Substitutions in a nanobody against a catfish fatty-acid binding domain protein

The target is a lipocalin/cytosolic fatty-acid binding domain-containing protein from Siluroidei.

Target sequence: MEVFFGTWKLVKKVNFDEYLIAMGILHDLNNDTIKPTDTFHRDGEHIVLTIKNSHFTRDVRFKLNEEFFEDTKDGRLCHSVISLKGGQLVQVQKWDGKQTTIVRDIKGRSMIMTLKFNDVQGMRIYEKV

Starting nanobody, numbered sequentially along the chain: EVQLVESGGGLVQPGGSLTLSCAASGFTFSLYTMAWYRQAPGKKRELVAGINTGGRTNYMDSVKGRFTISRDNAKNSVYLQMNSLRAEDTAVYYCAAELPFYDPDTKDKEYWGQGTLVTVSS

Backbone model:
């Protein structure tokens, strides 16, 4: 888990609009005037992921392998779990009988986020600030 | 001072119904995601149902179709309607509040009630 702590700045998106469309998220949440950042830090027994973009800043508070409700601010209240598997941080979000999987992996100085919903896959690439 | 006070727990037969209530005070209730958790003896605390500020709900699979979460922002209250109760629903039920957005002026991001016992037994 330790390799994920810190602040990560989004530098590239691949097929992310198609991923959002497939999930039925048609908001202009993808139109950012600033570079989005994700920050991982520890807060007691919880891990906190702070997601910042031009529309909002939200916290995701979790413990590894423990289910929680996640308000994604895109119109979903998800039943979520985040696990560490083979050095990868695997997040599963479930809502309305649907499921998406988000895998975060560290490759050198980059964090590679892969997002999958049904047959659609998107990618977000972050670099450490 | 923040308070979450659960009520409505008790003894009920299998197939019966209970309504749990949670009265909130000391914070801006309408800004928080509300949830019910439960903990059975010897088990980890597990999340049961949640409702966000916009009224979107979610449930654990084992209670879906049987339990309904609702909120009344005018009364600063959240409710859990529990129908078709089973022995495995026996637990202490906790009300929880979580701030779903970053606010540097808010020191505590989550609050918990003391719990109310639900026993499902013939």
């Amino acid at each position: 888990m330790e390799v994920f702590f810190g602040t990560w700045k989004l530098v590239k998106k691949v097929n992310f609009d198609e991923y959002l469309i497939a999930m039925g998220i048609l908001h202009d949440l993808n139109n950012d005037t600033i570079k989005p950042t994700d920050t991982f830090h520890r807060d007691g027994e919880h891990i906190v992921l702070t997601i910042k973009n031009s529309h909002f800043t939200r916290d995701v508070r979790f413990k590894l392998n423990e289910e929680f409700f996640e308000d994604t601010k895109d119109g979903r209240l998800c039943h979520s779990v985040i696990s560490l598997k083979g050095g990868q941080l695997v997040q599963v979000q479930k809502w309305d009988g649907k499921q998406t999987t988000i895998v975060r992996d560290i490759k050198g100085r980059s964090m590679i986020m892969t997002l999958k919903f049904n047959d659609v896959q998107g990618m977000r690439i972050y670099e450490k600030v | 001072e923040v308070q979450l006070v659960e009520s409505g727990g008790g003894l009920v037969q299998p197939g019966g119904s209970l309504t749990l209530s949670c009265a909130a005070s000391g914070f801006t209730f309408s800004l928080y995601t509300m949830a019910w958790y439960r903990q059975a003896p010897g088990k980890k605390r597990e999340l049961v149902a949640g409702i966000n500020t916009g009224g979107r709900t979610n449930y654990m699979d084992s209670v879906k179709g049987r339990f309904t979460i609702s909120r009344d922002n005018a009364k600063n209250s959240v409710y859990l309607q529990m129908n078709s109760l089973r022995a495995e629903d026996t637990a202490v039920y906790y009300c929880a509040a979580e701030l779903p957005f970053y606010d540097p002026d808010t020191k505590d991001k989550e609050y918990w009630g003391q719990g109310t016992l639900v026993t499902v037994s013939s």

All structures and binding effects here are computed estimates, and none has been tested experimentally.

Trial 1. Thr33His + Lys109Trp changes two peripheral binder residues: Thr33 in CDR1 grazes target Asp71 and Leu77, and Lys109 in CDR3 grazes target Asp59 and Arg61. Applied to the starting design, the pair is predicted to be detrimental to binding. No reliable pose emerges, so crowding by the larger rings is only a guess.

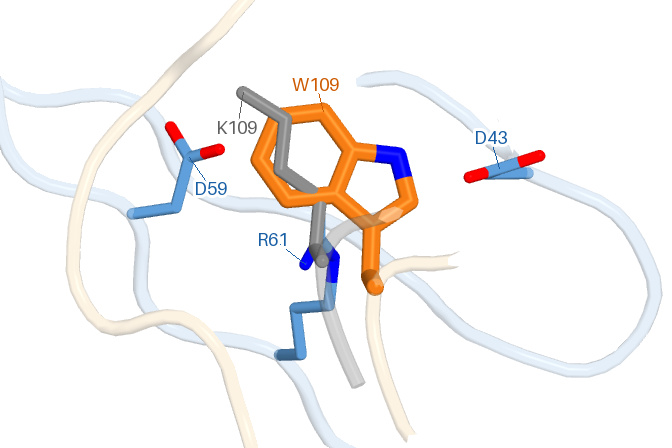
Lys109Trp near target Asp43, Asp59 and Arg61, with the old side chain gray, the new one orange and target residues blue. Each close-up shows one of several predicted models, with close polar atoms joined by dashes; the description keeps to bonds found in a majority of the models.

Trial 2. Asn52Arg + Thr57Ile + Tyr102Trp spans two binder loops. In CDR2, Asn52 rests against target Leu77 and Thr57 brushes it, while CDR3's Tyr102 lies against the target's own Thr57 and shares a backbone hydrogen bond with it. We'd expect weaker binding than the starting design's. The variant can't be placed confidently; perhaps the longer arginine or broader indole doesn't fit.

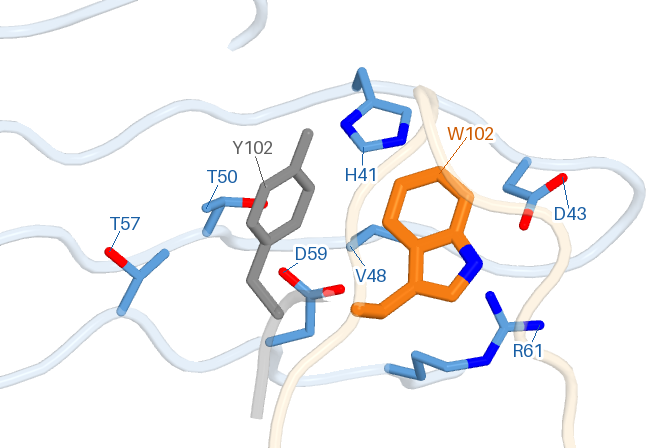
Tyr102Trp laid onto the earlier pose, with target residues including Thr50, Thr57 and Asp59.

Trial 3. In Ala35Phe + Arg56Val + Lys109Arg, CDR1's Ala35 just reaches target Phe69, CDR2's Arg56 hydrogen-bonds to the target Gly75 backbone, and Lys109 skims target Asp59 and Arg61. The modelled binder appears to bind about as tightly, so the starting design remains the current lead. Phe35 packs against Phe69 and Arg109 forms a salt bridge with Asp59, while binder Lys44 and Met60 pick up target Glu66 and His79. Valine's side chain can't make the Gly75 bond, which may offset these gains.

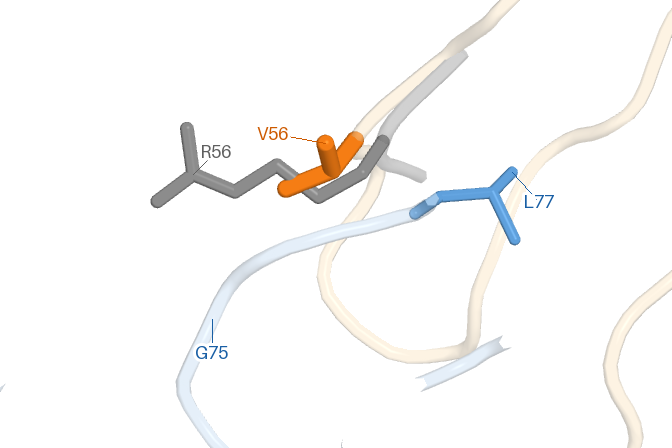
Arg56Val beside target Gly75 and Leu77.

Trial 4. Glu98Gln + Pro100Thr + Phe101Tyr lies entirely in CDR3. Pro100 sits against target Asp71 and Lys73, Glu98 grazes target Arg61 and Phe69, and Phe101 grazes target Thr57, Arg58 and Lys73. The calculations indicate that the set favors complex formation, and it becomes the current lead. Thr100 keeps the Asp71 contact, hydrogen-bonds to Lys73 and pairs backbone to backbone with target Asp59, while binder Ala35 settles against Phe69. Threonine offers a hydroxyl and a backbone NH that proline lacks, a plausible advantage, though no substitution is isolated here.

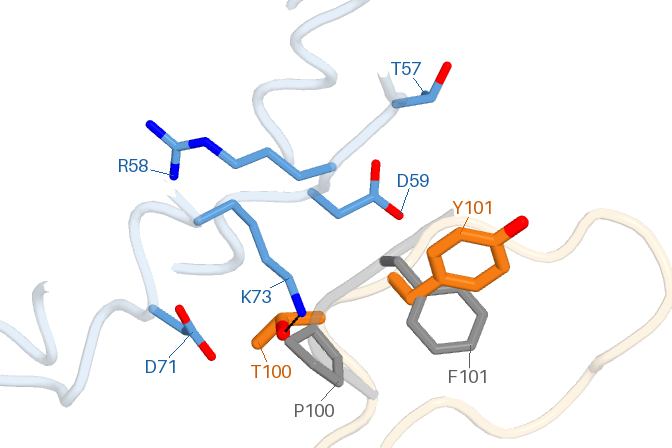
Pro100Thr + Phe101Tyr with target Thr57, Arg58, Asp59, Asp71 and Lys73.

Trial 5. Asp108Gly + Glu110Tyr replaces two CDR3 acids: Asp108 has no steady contact, and Glu110 forms a salt bridge with target Arg61. The pair is predicted to be highly beneficial for binding, and the current lead now carries it alongside trial 4's substitutions. Gly108 only brushes target Asp59 and Arg61, and Tyr110 target Phe69. Binder Asn58 gains packing and a hydrogen bond with target His79. Thr100 gains a backbone hydrogen bond to target Lys73 but loses its Asp59 bond, and both it and binder Asn52 stop packing against target Asp71. These contacts hardly explain so large a gain; a more flexible loop, or less negative charge near an acid-rich surface, might.

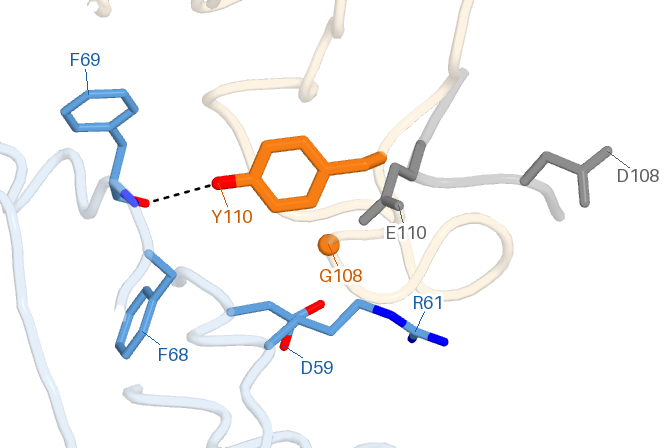
Asp108Gly + Glu110Tyr with target Asp59, Arg61, Phe68 and Phe69.

Trial 6. Thr100Pro + Gly108Asp restores two starting residues, where Thr100 has its backbone bond to target Lys73 and Gly108 skims target Asp59 and Arg61. We'd expect binding far weaker than the current lead's. There is no dependable pose, but Gln98, Tyr101 and Tyr110 all remain, suggesting that position 100, 108 or both matter.

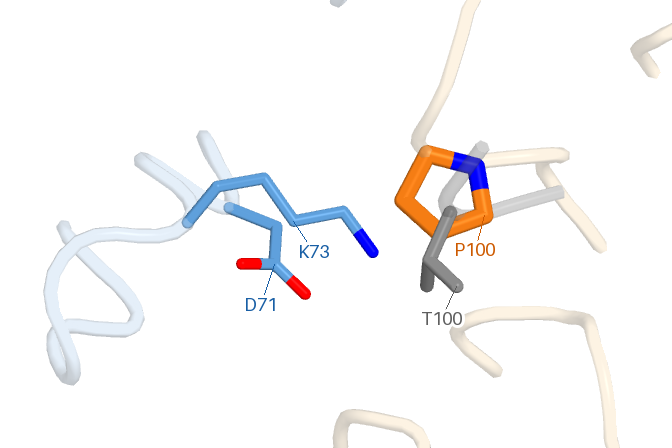
Thr100Pro beside target Asp71 and Lys73.

Trial 7. Thr100Trp + Tyr101Asn + Asp103Lys alters CDR3 where Thr100 bonds to target Lys73, Tyr101 brushes that lysine, and Asp103 brushes target Asp59. In the model, the binder appears to bind less tightly. The pose shifts: Trp100 lies against target Arg58 and Asp71, and binder Thr33, Asn52 and Tyr102 gain hydrogen bonds. However, binder Ala35, Met60 and Tyr102 lose their packing with target Phe69, His79 and Thr50, respectively, which may outweigh the new polar contacts.

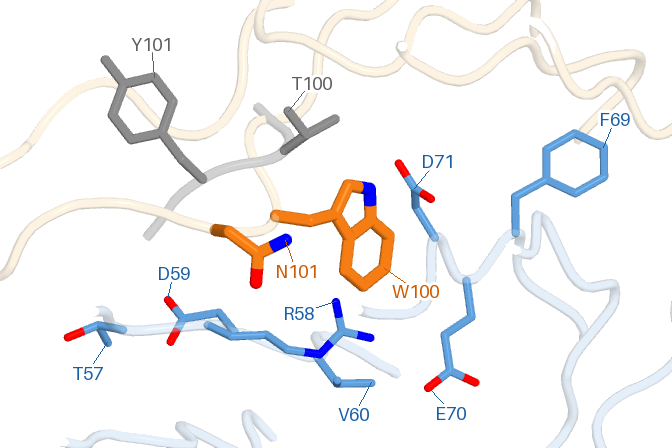
Thr100Trp + Tyr101Asn with target residues including Thr57, Arg58 and Asp71.

Trial 8. Asn52Trp + Lys107Ser replaces a CDR2 residue resting on target Leu77 and a CDR3 residue with a backbone hydrogen bond to target Arg61. The calculations indicate that this strongly disfavors complex formation. The new contacts are uncertain, but tryptophan may be too large beside Leu77, as arginine may be in trial 2.

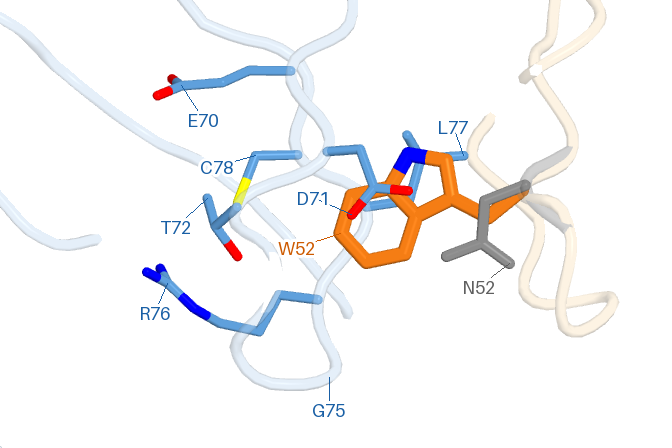
Asn52Trp overlaid on the earlier pose, with target residues including Asp71, Gly75 and Leu77.

Trial 9. Gly50Trp + Arg56His changes CDR2, where Gly50 lightly contacts target Phe69 and Leu77, and Arg56 now forms a salt bridge with target Asp96. The pair is predicted to be very detrimental to binding. No convincing pose results. An indole may not fit where glycine sits, and a shorter, mostly neutral histidine is probably a poor partner for Asp96.

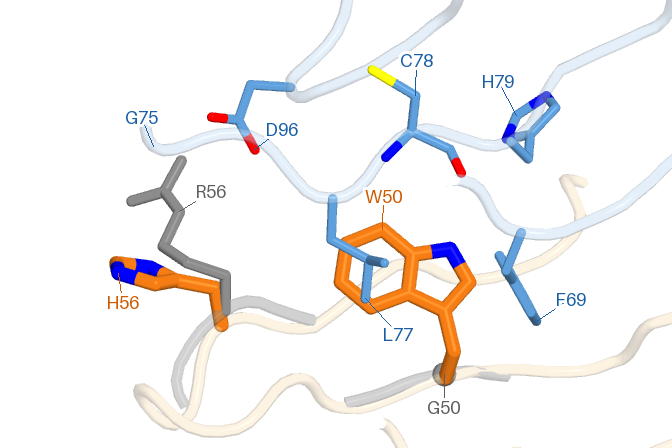
Gly50Trp + Arg56His laid onto the earlier pose, with target residues including Phe69, Leu77 and Asp96.

Trial 10. Thr100Phe + Tyr101Leu + Gly108Pro replaces two neighbors of target Lys73 and the glycine near target Asp59 and Arg61. For this variant, we'd expect much weaker binding than the current lead's. Its placement is unresolved; nonpolar side chains may suit these charged surroundings poorly, and proline could restrict the loop.

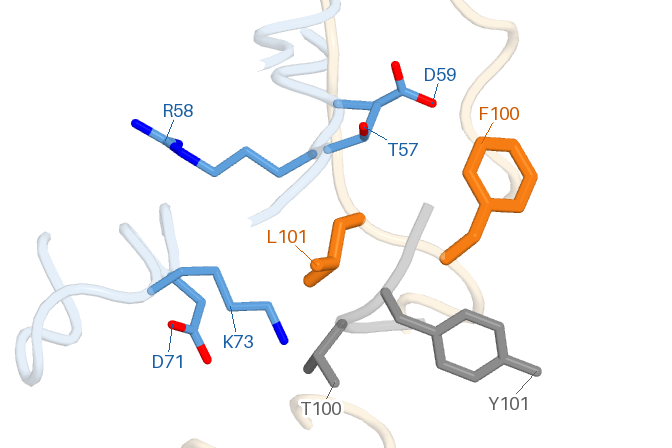
Thr100Phe + Tyr101Leu overlaid on the earlier pose, with target Thr57, Arg58, Asp59, Asp71 and Lys73.

Trial 11. Thr100Pro + Tyr101Phe + Lys109Arg returns the pair beside target Lys73 to their starting identities and changes Lys109, which now lies against target Arg61. The modelled binder appears to bind far less tightly. Pro100 packs against target Asp71 and Phe101 against Lys73, but the backbone bond to Lys73 disappears, as does packing of binder Asn58 with target His79 and binder Tyr102 with target Asp59. Arg109 gains a salt bridge with target Asp43 while bringing its positive charge close to Arg61. Repulsion and the lost contacts could both contribute.

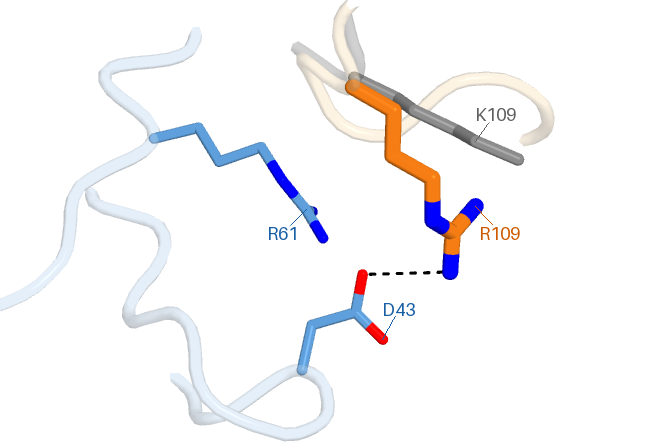
Lys109Arg with target Asp43 and Arg61.

Trial 12. In Gln98Asp + Tyr101Asn + Lys109Asn, the outgoing residues respectively graze target Phe69, graze target Lys73 and rest on target Arg61. The calculations indicate that complex formation is strongly disfavored. Without a trustworthy pose the cause is open, though all three side chains shorten and the loop grows more negative, which may suit nearby target acids poorly.

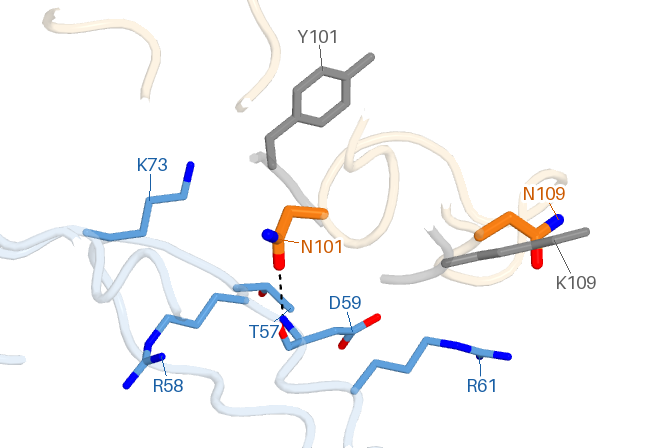
Tyr101Asn + Lys109Asn with target Thr57, Arg58, Asp59, Arg61 and Lys73.

Trial 13. Gly108Lys + Tyr110Glu changes two light contacts, Gly108's with target Asp59 and Arg61 and Tyr110's with target Phe69. Applied to this binder, it is predicted to be strongly detrimental. Lys108 finds no steady partner, and Glu110 doesn't recover its salt bridge with Arg61. Binder Lys109 pairs with Asp59, but binder Asn58 and Met60 lose their hold on target His79. Together with trial 5, this suggests that this end of CDR3 influences how the binder seats at His79.

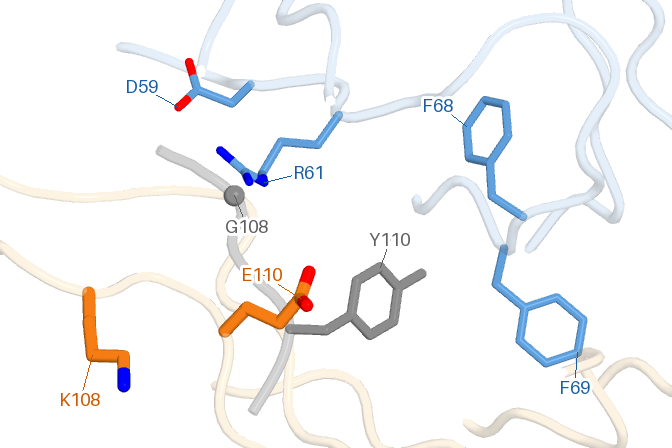
Gly108Lys + Tyr110Glu with target Asp59, Arg61, Phe68 and Phe69.

Trial 14. Gln98Met + Thr100Asp replaces the glutamine skimming target Phe69 and the threonine bonded to target Lys73. We'd expect binding to fall well below the current lead's. Met98 makes no lasting contact. Asp100 keeps the backbone bond and adds a salt bridge with Lys73, but sits close to target Asp71, so repulsion may cancel the benefit. Target His79 also loses its hydrogen bond with binder Asn58 and its packing with binder Met60.

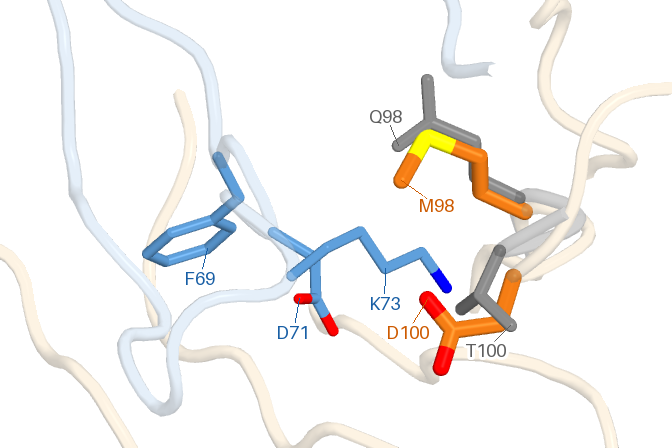
Gln98Met + Thr100Asp with target Phe69, Asp71 and Lys73.

Trial 15. Thr100Pro + Gly108Pro + Lys109Arg involves the backbone bond to target Lys73, the glycine near target Asp59, and the packing against target Arg61. With these substitutions, the binder is predicted to bind much less tightly. The model settles on no clear pose; two prolines may keep CDR3 from adopting the current lead's shape.

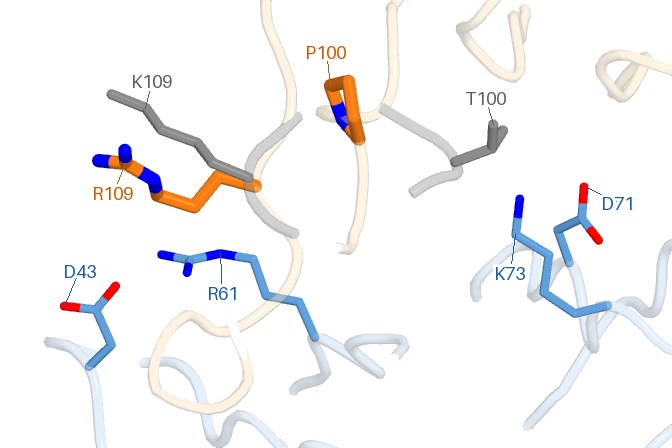
Thr100Pro + Lys109Arg laid onto the earlier pose, with target Asp43, Arg61, Asp71 and Lys73.

Trial 16. Tyr101Glu + Lys107Tyr + Lys109Asn replaces the tyrosine brushing target Lys73 and both lysines contacting target Arg61. The calculations indicate that this heavily disfavors complex formation. New contacts can't be assigned, but as in trial 12, a more negative CDR3 may be unwelcome near target Asp43, Asp59 and Asp71.

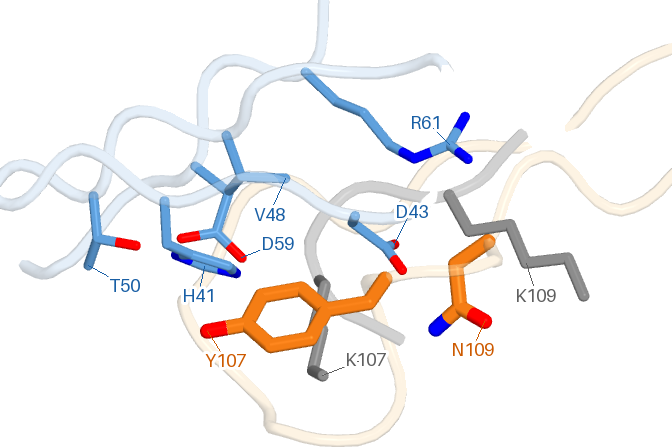
Lys107Tyr + Lys109Asn with target residues including Asp43, Asp59 and Arg61.

Trial 17. Gly50Ser + Tyr102Leu changes the glycine beside target Phe69 and Leu77 and the tyrosine lying across target Thr50, Thr57 and Asp59. The pair is predicted to be highly detrimental to binding. The pose is uncertain. Leucine may cover those strands less well than a flat ring, and even serine might crowd position 50.

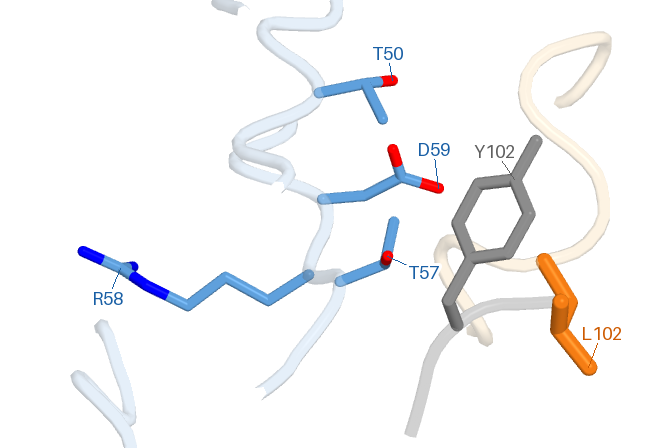
Tyr102Leu overlaid on the earlier pose, with target Thr50, Thr57, Arg58 and Asp59.

Trial 18. In Asn58Asp + Thr100Pro + Lys109Arg, CDR2's Asn58 nestles against target Phe69, Leu77 and His79, hydrogen-bonding to His79 and the backbones of target Leu77 and Lys94. Thr100 and Lys109 contact target Lys73 and Arg61. We'd expect far weaker binding than the current lead's. No reliable pose is available. Aspartate lacks asparagine's side-chain hydrogen-bond donor, but it can't take sole blame, since the other two substitutions also accompany large losses in trials 11 and 15.

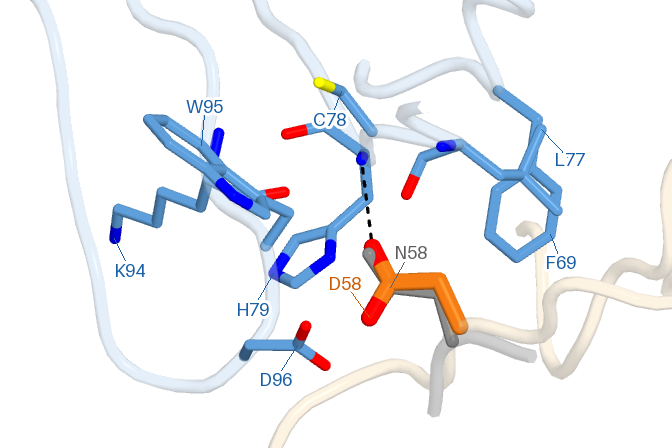
Asn58Asp with target residues including Phe69, Leu77, His79 and Lys94.

The best design overall is trial 5's, Glu98Gln + Pro100Thr + Phe101Tyr + Asp108Gly + Glu110Tyr. It is predicted to bind far better than the start, with moderate confidence in the modelled interface.

Final sequence: EVQLVESGGGLVQPGGSLTLSCAASGFTFSLYTMAWYRQAPGKKRELVAGINTGGRTNYMDSVKGRFTISRDNAKNSVYLQMNSLRAEDTAVYYCAAQLTYYDPDTKGKYYWGQGTLVTVSS

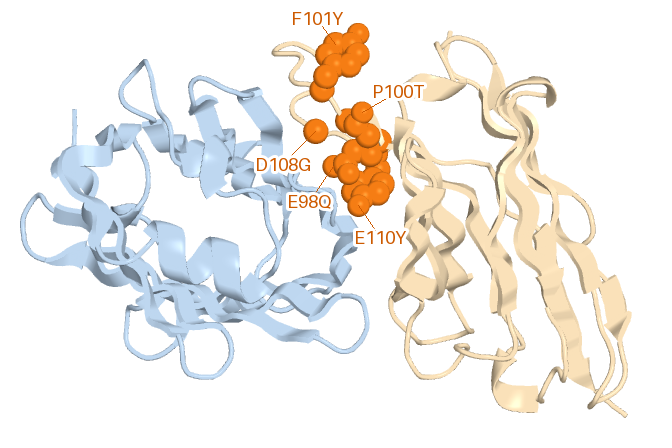
The final complex, with the target pale blue, the binder pale orange and side chains that differ from the start as orange spheres.

The predictions favor a binder that covers target Phe69, Leu77 and His79 with Ala35, Asn52 and Asn58, supported by framework Leu47 and Met60. The amide at 58 supplies both packing and hydrogen bonds, and binder Lys44 and Arg56 supply positive partners for target Glu66 and Asp96. In CDR3, they favor a small, neutral, polar residue at 100 beside target Lys73, tyrosine at 102 across target Thr50, Thr57 and Asp59, and lysines at 107 and 109 flanking a flexible Gly108, with uncharged residues at 98 and 110.

They argue against bulk at binder positions 50 and 52, proline at 100 or 108, and extra negative charge in CDR3, although each preference is inferred from substitutions made in combination. They also favor preserving the contacts with target His79 over adding a salt bridge elsewhere at their expense.